Researcher: The target is a DUF493 domain-containing protein from Flavobacteriia, possibly just one domain of it.

Its sequence: MAKKQYNFDKLMELLSKEPWPQVYYFKFIVPADNKLIARVQSLFNSQEANISMRRSSKGKYITISAKEMMLSAESVVERYKKASEIEGIISL

The starting antibody Fv: VH: EVQLVQSGAEVKKPGASVKVSCEASGYTSIRYVLNWVRQATGQGPEWMGWMGPIGGYTGYAQKFQGRVTLTGDTSISTAYMELSSLRSEDTAVYYCARTDLGTGDNNYWYLDLWGRGTLVTVSS VL: DIVMTQSPSILSASVGDRVTITCRASQTIRDYLAWYQQKPAEAPKLLIYKASTLYSGVPSRFSGSGSGTEFTLTISSLQPDDFGIYYCQQSDTLILNFGQGTKVEIK

This is the structural model for those sequences.
Amino acid sequence: MAKKQYNFDKLMELLSKEPWPQVYYFKFIVPADNKLIARVQSLFNSQEANISMRRSSKGKYITISAKEMMLSAESVVERYKKASEIEGIISL
Amino acid sequence: EVQLVQSGAEVKKPGASVKVSCEASGYTSIRYVLNWVRQATGQGPEWMGWMGPIGGYTGYAQKFQGRVTLTGDTSISTAYMELSSLRSEDTAVYYCARTDLGTGDNNYWYLDLWGRGTLVTVSS
Amino acid sequence: DIVMTQSPSILSASVGDRVTITCRASQTIRDYLAWYQQKPAEAPKLLIYKASTLYSGVPSRFSGSGSGTEFTLTISSLQPDDFGIYYCQQSDTLILNFGQGTKVEIK
């Protein structure tokens, strides 16, 4: 899968309209590959984030959901930028 | 008022394309996935695909892969579904419907807000 | 694709009746099931998600149960506003599949 680019400037604009800090809910989907799963997990500090994972019923994909107190719109955008470097990721 | 406002009914000939719009009103789309679902008369709903926030990612049902394109214009909070190479069996009401991913239940993809639907009629 | 099969296809009932609709999945979907109500010329409306969680604003006479492959929607005392078509929908995969519908009509 080729790298996808959000319009991060637009994302930043929209997120800046919200109050910060806030609890933010991330959701990512990757192929069920241990290296990719580990890379997604490494986006989060386990002391700061509540991470849960679910395999699809056929086991081809894993959904990674994370709940984390985010301090700013900038920090959320940075997280999406780092996630976009992961091969095969879908960022929701 | 929170709603999804869809474009009006369309009449098309076989082989043409249709582009249906869906405008989010009264809420921001940043934490929502927008789904497209169609329903032919007397039939159950049929999911066509989804578009992620800000249009960065899309997923399509296998049946529609190659014929459907989902896009968005965040400046006017509007998403579009374009279906090409139309056939008579594509005659249906087309709905946009959202899934809220900004909750702790975001693994459960339920459709909590629907547009009123857009009738697309394909006839020769 | 996961095939969602509803039964019965048509259910004739009177106001006040207890109504039960069944949805069966072709493979386990755990509890990743939602129920919708659709009235003529309207979009579907969400009733229940996570198999048994009542969506906000939905009357308490609606309830859902089940897991795995078999699910039920129950209306404890049917009201005039409840006639229409009911659909189940799975979300345990990266795609969504709907049942074919159950029409609840006046006996």

Where is the site?

Modeller: It spans a helix bearing Leu11 and Leu14, strands bearing Lys27, Arg54 and Ser65, and the terminal Leu92. Numbering is sequential along each chain; residues marked heavy or light are the antibody's, and all others the target's. Every structure and effect here is a model's prediction and may not reflect real binding.

Researcher: Do heavy Gly104Ser and Asn106Tyr hurt binding?

Modeller: Yes, severely, the prediction says. In CDR-H3, heavy Gly104 grazes Tyr25, while heavy Asn106 hydrogen-bonds to Lys27 and Ser65. The variant has no reliable placement; perhaps tyrosine is too bulky for that polar spot.

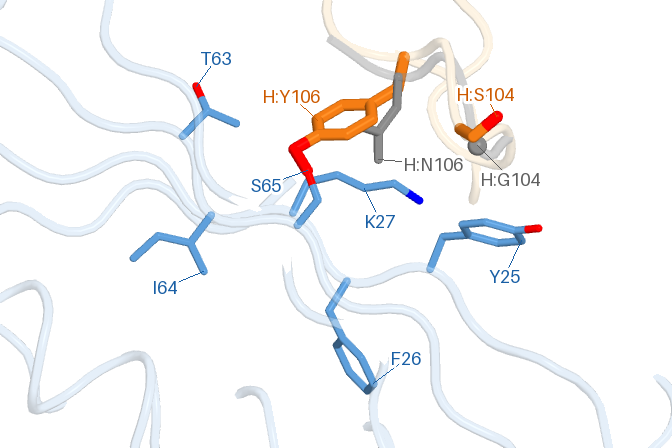
Heavy Asn106Tyr and Gly104Ser near Tyr25, Lys27 and Ser65, with old side chains gray, new ones orange and target residues blue. Throughout, dashed lines are the polar contacts of just the one model drawn; the text goes by what most predictions agree on, which may be fewer bonds.

Researcher: Characterise the outcome of heavy Gly102Tyr with light Gln27Tyr.

Modeller: Greatly impaired binding is predicted. The originals only brush Tyr25 and Ser57, respectively. With no trustworthy complex for the variant, contacts cannot explain the loss.

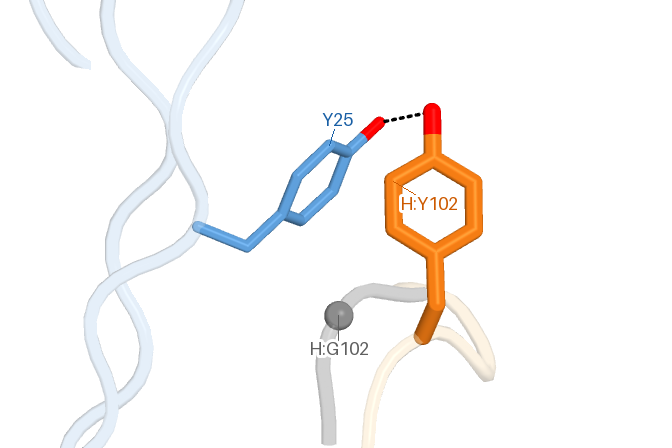
Heavy Gly102Tyr beside Tyr25.

Researcher: Are heavy Gly56Ala and Tyr57Phe predicted to improve on the current lead?

Modeller: No, they fall far behind. In CDR-H2, heavy Gly56 skims Lys4, and heavy Tyr57 rests against Lys4, Tyr6, Ile90 and Ser91. The variant's placement is uncertain; the glycine's flexibility or the tyrosine's hydroxyl may matter.

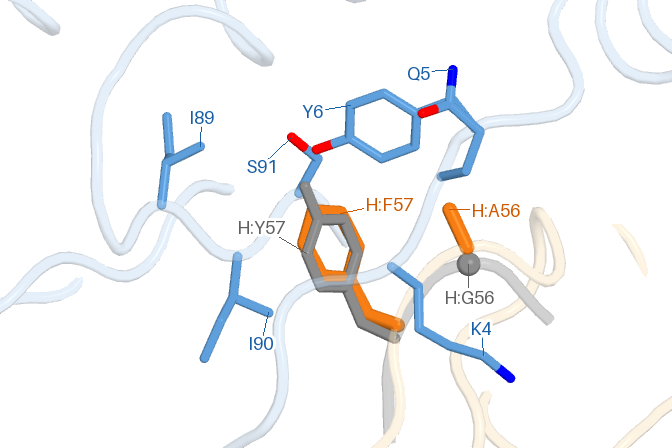
Heavy Tyr57Phe and Gly56Ala near Lys4, Tyr6, Ile90 and Ser91.

Researcher: What is the effect of heavy Arg31His with Asn106Phe?

Modeller: Unfavourable: modelled binding suffers. Heavy Arg31, in CDR-H1, forms a salt bridge with Glu18 and a hydrogen bond with Gln22. Phenylalanine cannot make the side-chain hydrogen bonds of heavy Asn106, though without a dependable structure that cause is conjecture.

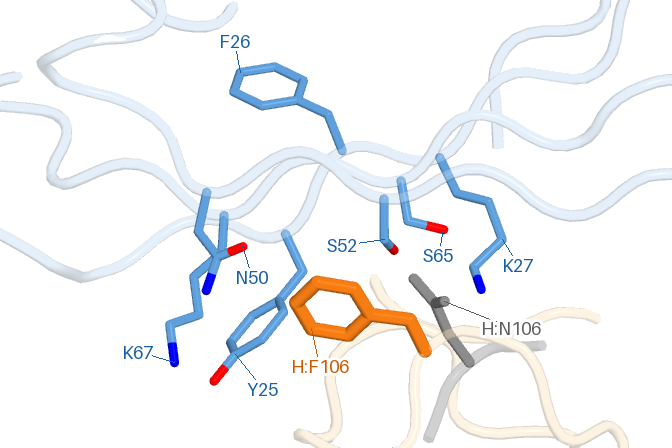
Heavy Asn106Phe near Tyr25, Lys27 and Ser65.

Researcher: Identify the impact of heavy Gly55Phe and Gly104Pro on binding strength.

Modeller: Predicted strength increases greatly, making this the current lead. Heavy Gly55 has no lasting contact, whereas phenylalanine nestles against Tyr6, Phe8, Tyr80 and Ser91, a largely aromatic patch suited to a ring. Proline sits more fully against Tyr25 and may stiffen CDR-H3. Either or both could drive the gain, which comes despite heavy Arg31 trading Glu18 and Gln22 for the Tyr25 backbone.

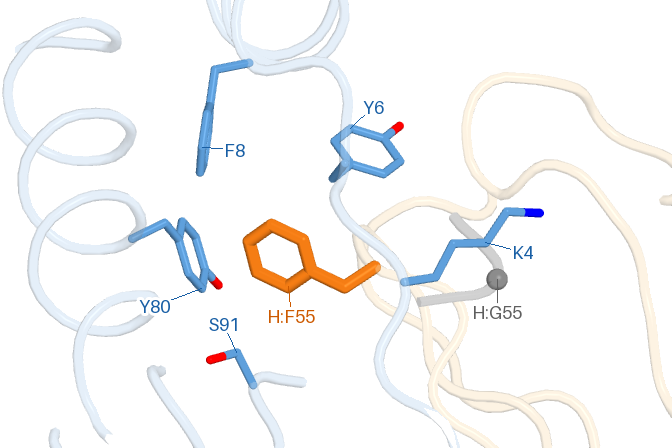
Heavy Gly55Phe among Tyr6, Phe8, Tyr80 and Ser91, with the old binder laid onto the new pose.

Researcher: What do heavy Trp50Phe and Tyr57His do to affinity?

Modeller: They raise predicted affinity, and both join the current lead. The smaller ring at heavy 50 keeps Leu92 and adds Ile90. Histidine exchanges tyrosine's hydrogen bond to the Ile89 backbone for bonds to Tyr6 and the Ser91 backbone, plausibly because its ring can both donate and accept. Heavy Val33 also reaches Leu92, and heavy Arg31 regains Glu18 and Gln22.

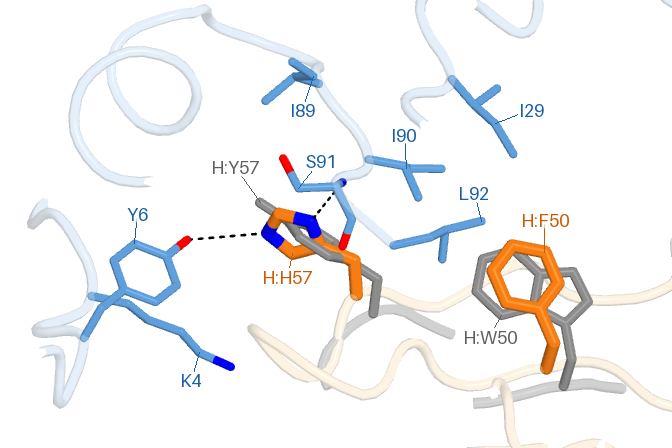
Heavy Tyr57His and Trp50Phe near Tyr6, Ile90, Ser91 and Leu92.

Researcher: Is binding hurt by heavy Phe50His with light Tyr32Gln?

Modeller: Yes, the model expects a large loss. Histidine gives up phenylalanine's hold on Ile90 and Leu92, and heavy His57 loses its hydrogen bonds. Glutamine, in CDR-L1, drops a faint contact with Arg54. A polar ring probably suits those greasy side chains poorly.

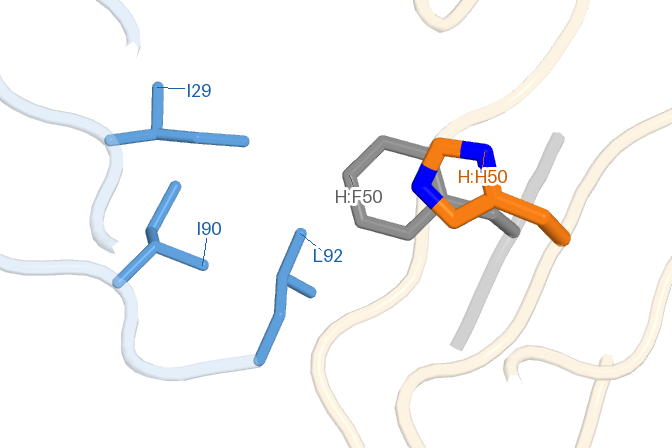
Heavy Phe50His near Ile29, Ile90 and Leu92.

Researcher: What outcome follows heavy Thr58Pro with Leu101Ile?

Modeller: Sharply impaired binding, as modelled. Proline loses threonine's glancing contact with Ile90 and may distort CDR-H2. Isoleucine, branching nearer the backbone, keeps leucine's contact with Leu92 but not Lys27. Heavy Arg31 also lets go of Glu18, Gln22 and Tyr24.

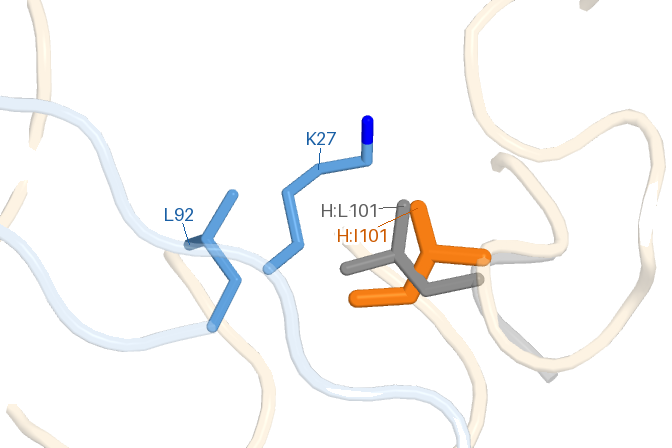
Heavy Leu101Ile beside Lys27 and Leu92.

Researcher: Do heavy Asn107Leu and Trp109Tyr improve on the current lead?

Modeller: No, this step is predicted to be much worse. Heavy Asn107 hydrogen-bonds to Lys27 and Ser65, which leucine's hydrocarbon side chain can only graze. Tyrosine leans on Lys27, whereas tryptophan covers Leu92. The lost polar pairing is a plausible cause.

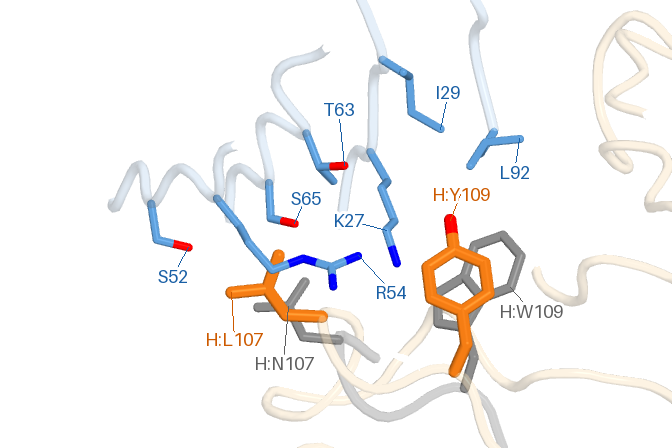
Heavy Asn107Leu and Trp109Tyr near Lys27, Ser65 and Leu92.

Researcher: Characterise the effect of heavy Gly52Ala with light Leu94Arg.

Modeller: Unfavourable: predicted binding weakens. Alanine presses on Leu92, which glycine only skims, but heavy Val33 and Pro53 lose that residue, suggesting crowding. In CDR-L3, arginine meets Ile29 instead of leucine's partner Ser56, bringing charge to a nonpolar side chain.

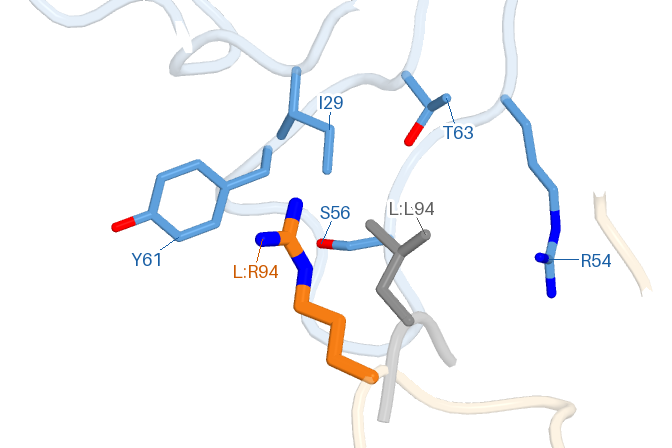
Light Leu94Arg near Ile29 and Ser56.

Researcher: What impact do heavy Phe55His and light Leu94Val have?

Modeller: Computed binding strength decreases steeply. Histidine retains Tyr6 and Phe8 but loses Tyr80 and Ser91, perhaps being too small and polar for the patch. The shorter valine only brushes Ser56, and heavy Arg31 loses its partners.

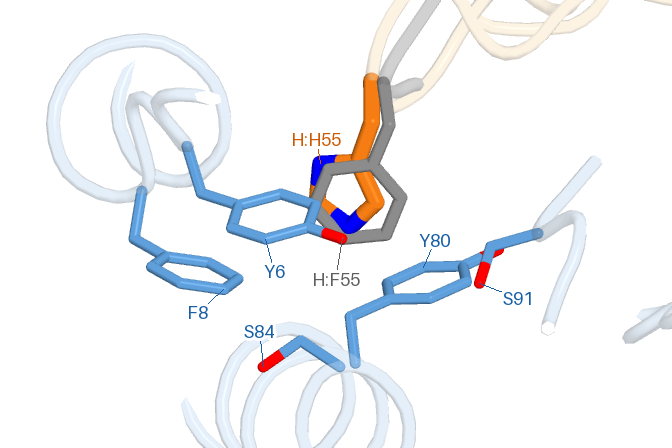
Heavy Phe55His among Tyr6, Phe8, Tyr80 and Ser91.

Researcher: What do heavy Trp109Val and light Arg30Tyr do to affinity?

Modeller: Nothing meaningful; predicted affinity holds steady, and the current lead stays. Valine gives up Leu92, and heavy Arg31 loses its salt bridge. Tyrosine makes no lasting contact but removes a positive charge near Arg54, while light Asp92 gains Ser56 and Ser57. Gains and losses may cancel.

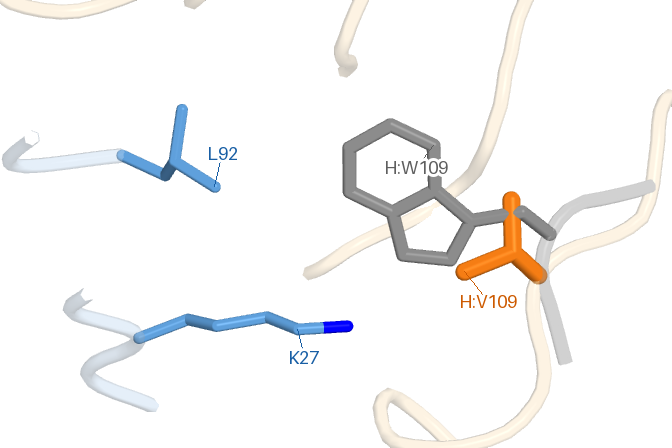
Heavy Trp109Val near Lys27 and Leu92.

Researcher: Do heavy Phe55Gly and Pro104Gly hurt binding?

Modeller: Yes, heavily, in the prediction. Restoring the glycines leaves only faint contact with Tyr6 and Tyr25 and none with Phe8 or Tyr80. Heavy Val33 and Phe50 also slip off Leu92. This supports the pair's value without separating their contributions.

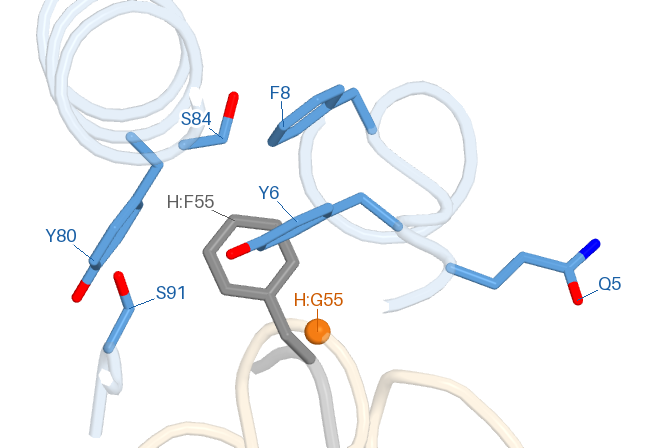
Heavy Phe55Gly near Tyr6, Phe8, Tyr80 and Ser91.

Researcher: Characterise the outcome of heavy Gly52Phe with light Thr93Tyr.

Modeller: Badly impaired binding is expected. Phenylalanine bears on Leu92 and tyrosine keeps threonine's contact with Ser57, but the antibody shifts, pulling heavy Val33 and Phe50 off Leu92. As with alanine, a side chain at heavy 52 may displace its neighbours.

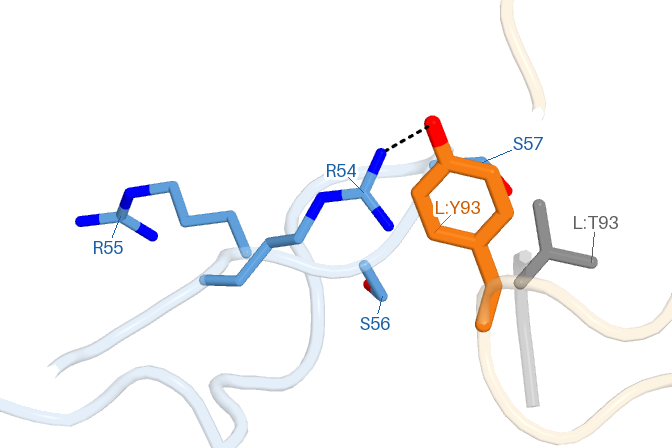
Light Thr93Tyr near Ser56 and Ser57, with the old binder laid onto the new pose.

Researcher: Are heavy Ile30Glu and Val33Trp an improvement on the current lead?

Modeller: No, a large predicted setback. These CDR-H1 residues lie against Leu14 and Leu92, respectively. The variant cannot be placed reliably, but charge beside one leucine and bulk beside the other are both plausible liabilities.

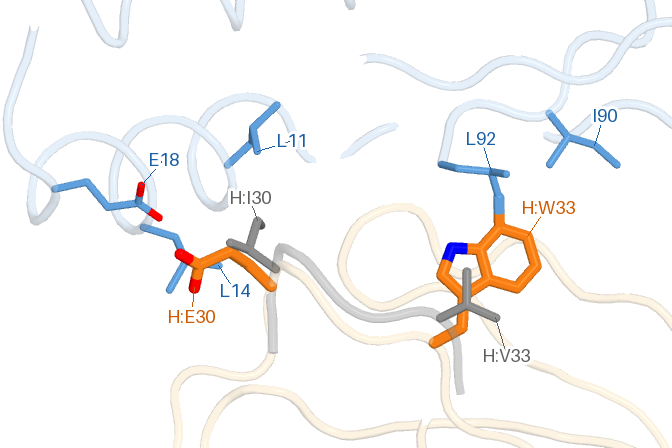
Heavy Ile30Glu and Val33Trp near Leu11, Leu14 and Leu92.

Researcher: What is the effect of heavy Arg31His with light Asp92Val?

Modeller: Neutral: modelled binding is about the same, so neither is kept. Histidine replaces the Glu18 salt bridge with a hydrogen bond and leaves Gln22 and Tyr24. Valine, like aspartate, just grazes Arg54, which gains a hydrogen bond from light Tyr32. The salt bridge seems dispensable here, hinting that heavy Asn106Phe was the trouble in the earlier pairing, although the background differs.

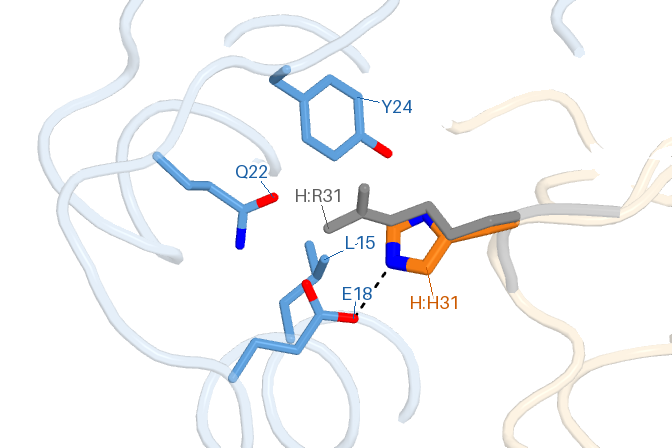
Heavy Arg31His near Glu18, Gln22 and Tyr24.

Researcher: Which design is best overall?

Modeller: The one carrying heavy Trp50Phe, Gly55Phe, Tyr57His and Gly104Pro. It is predicted to bind far better than the start, with a confidently modelled interface.

Its sequences: VH: EVQLVQSGAEVKKPGASVKVSCEASGYTSIRYVLNWVRQATGQGPEWMGFMGPIFGHTGYAQKFQGRVTLTGDTSISTAYMELSSLRSEDTAVYYCARTDLGTPDNNYWYLDLWGRGTLVTVSS VL: DIVMTQSPSILSASVGDRVTITCRASQTIRDYLAWYQQKPAEAPKLLIYKASTLYSGVPSRFSGSGSGTEFTLTISSLQPDDFGIYYCQQSDTLILNFGQGTKVEIK

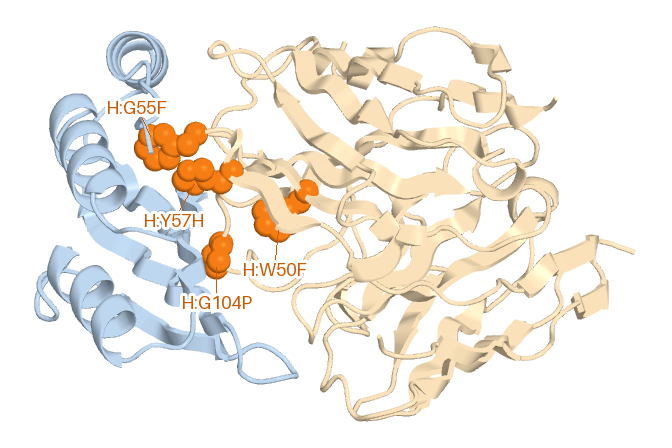
The whole final complex, with the target pale blue, the binder pale orange and side chains that differ from the start as orange spheres.

Researcher: What does this target want from a binder?

Modeller: Every step pairs two replacements, so individual preferences are inferred. The predictions favour hydrophobic rings at heavy 55, against Tyr6, Phe8 and Tyr80, and at heavy 50, against Ile90 and Leu92. They favour histidine at heavy 57 for hydrogen bonding to Tyr6 and Ser91, proline at heavy 104 beside Tyr25, and small polar asparagines at heavy 106 and 107 facing Lys27 and Ser65. Aliphatic residues at heavy 30, 33 and 101 cover the target's leucines, while heavy 31 and 109 appear more tolerant.

They argue against polar rings at heavy 50 or 55, charge beside Leu14, aromatic or greasy substitutes for those asparagines, and extra bulk at heavy 33 or 52, where space around Leu92 looks tight.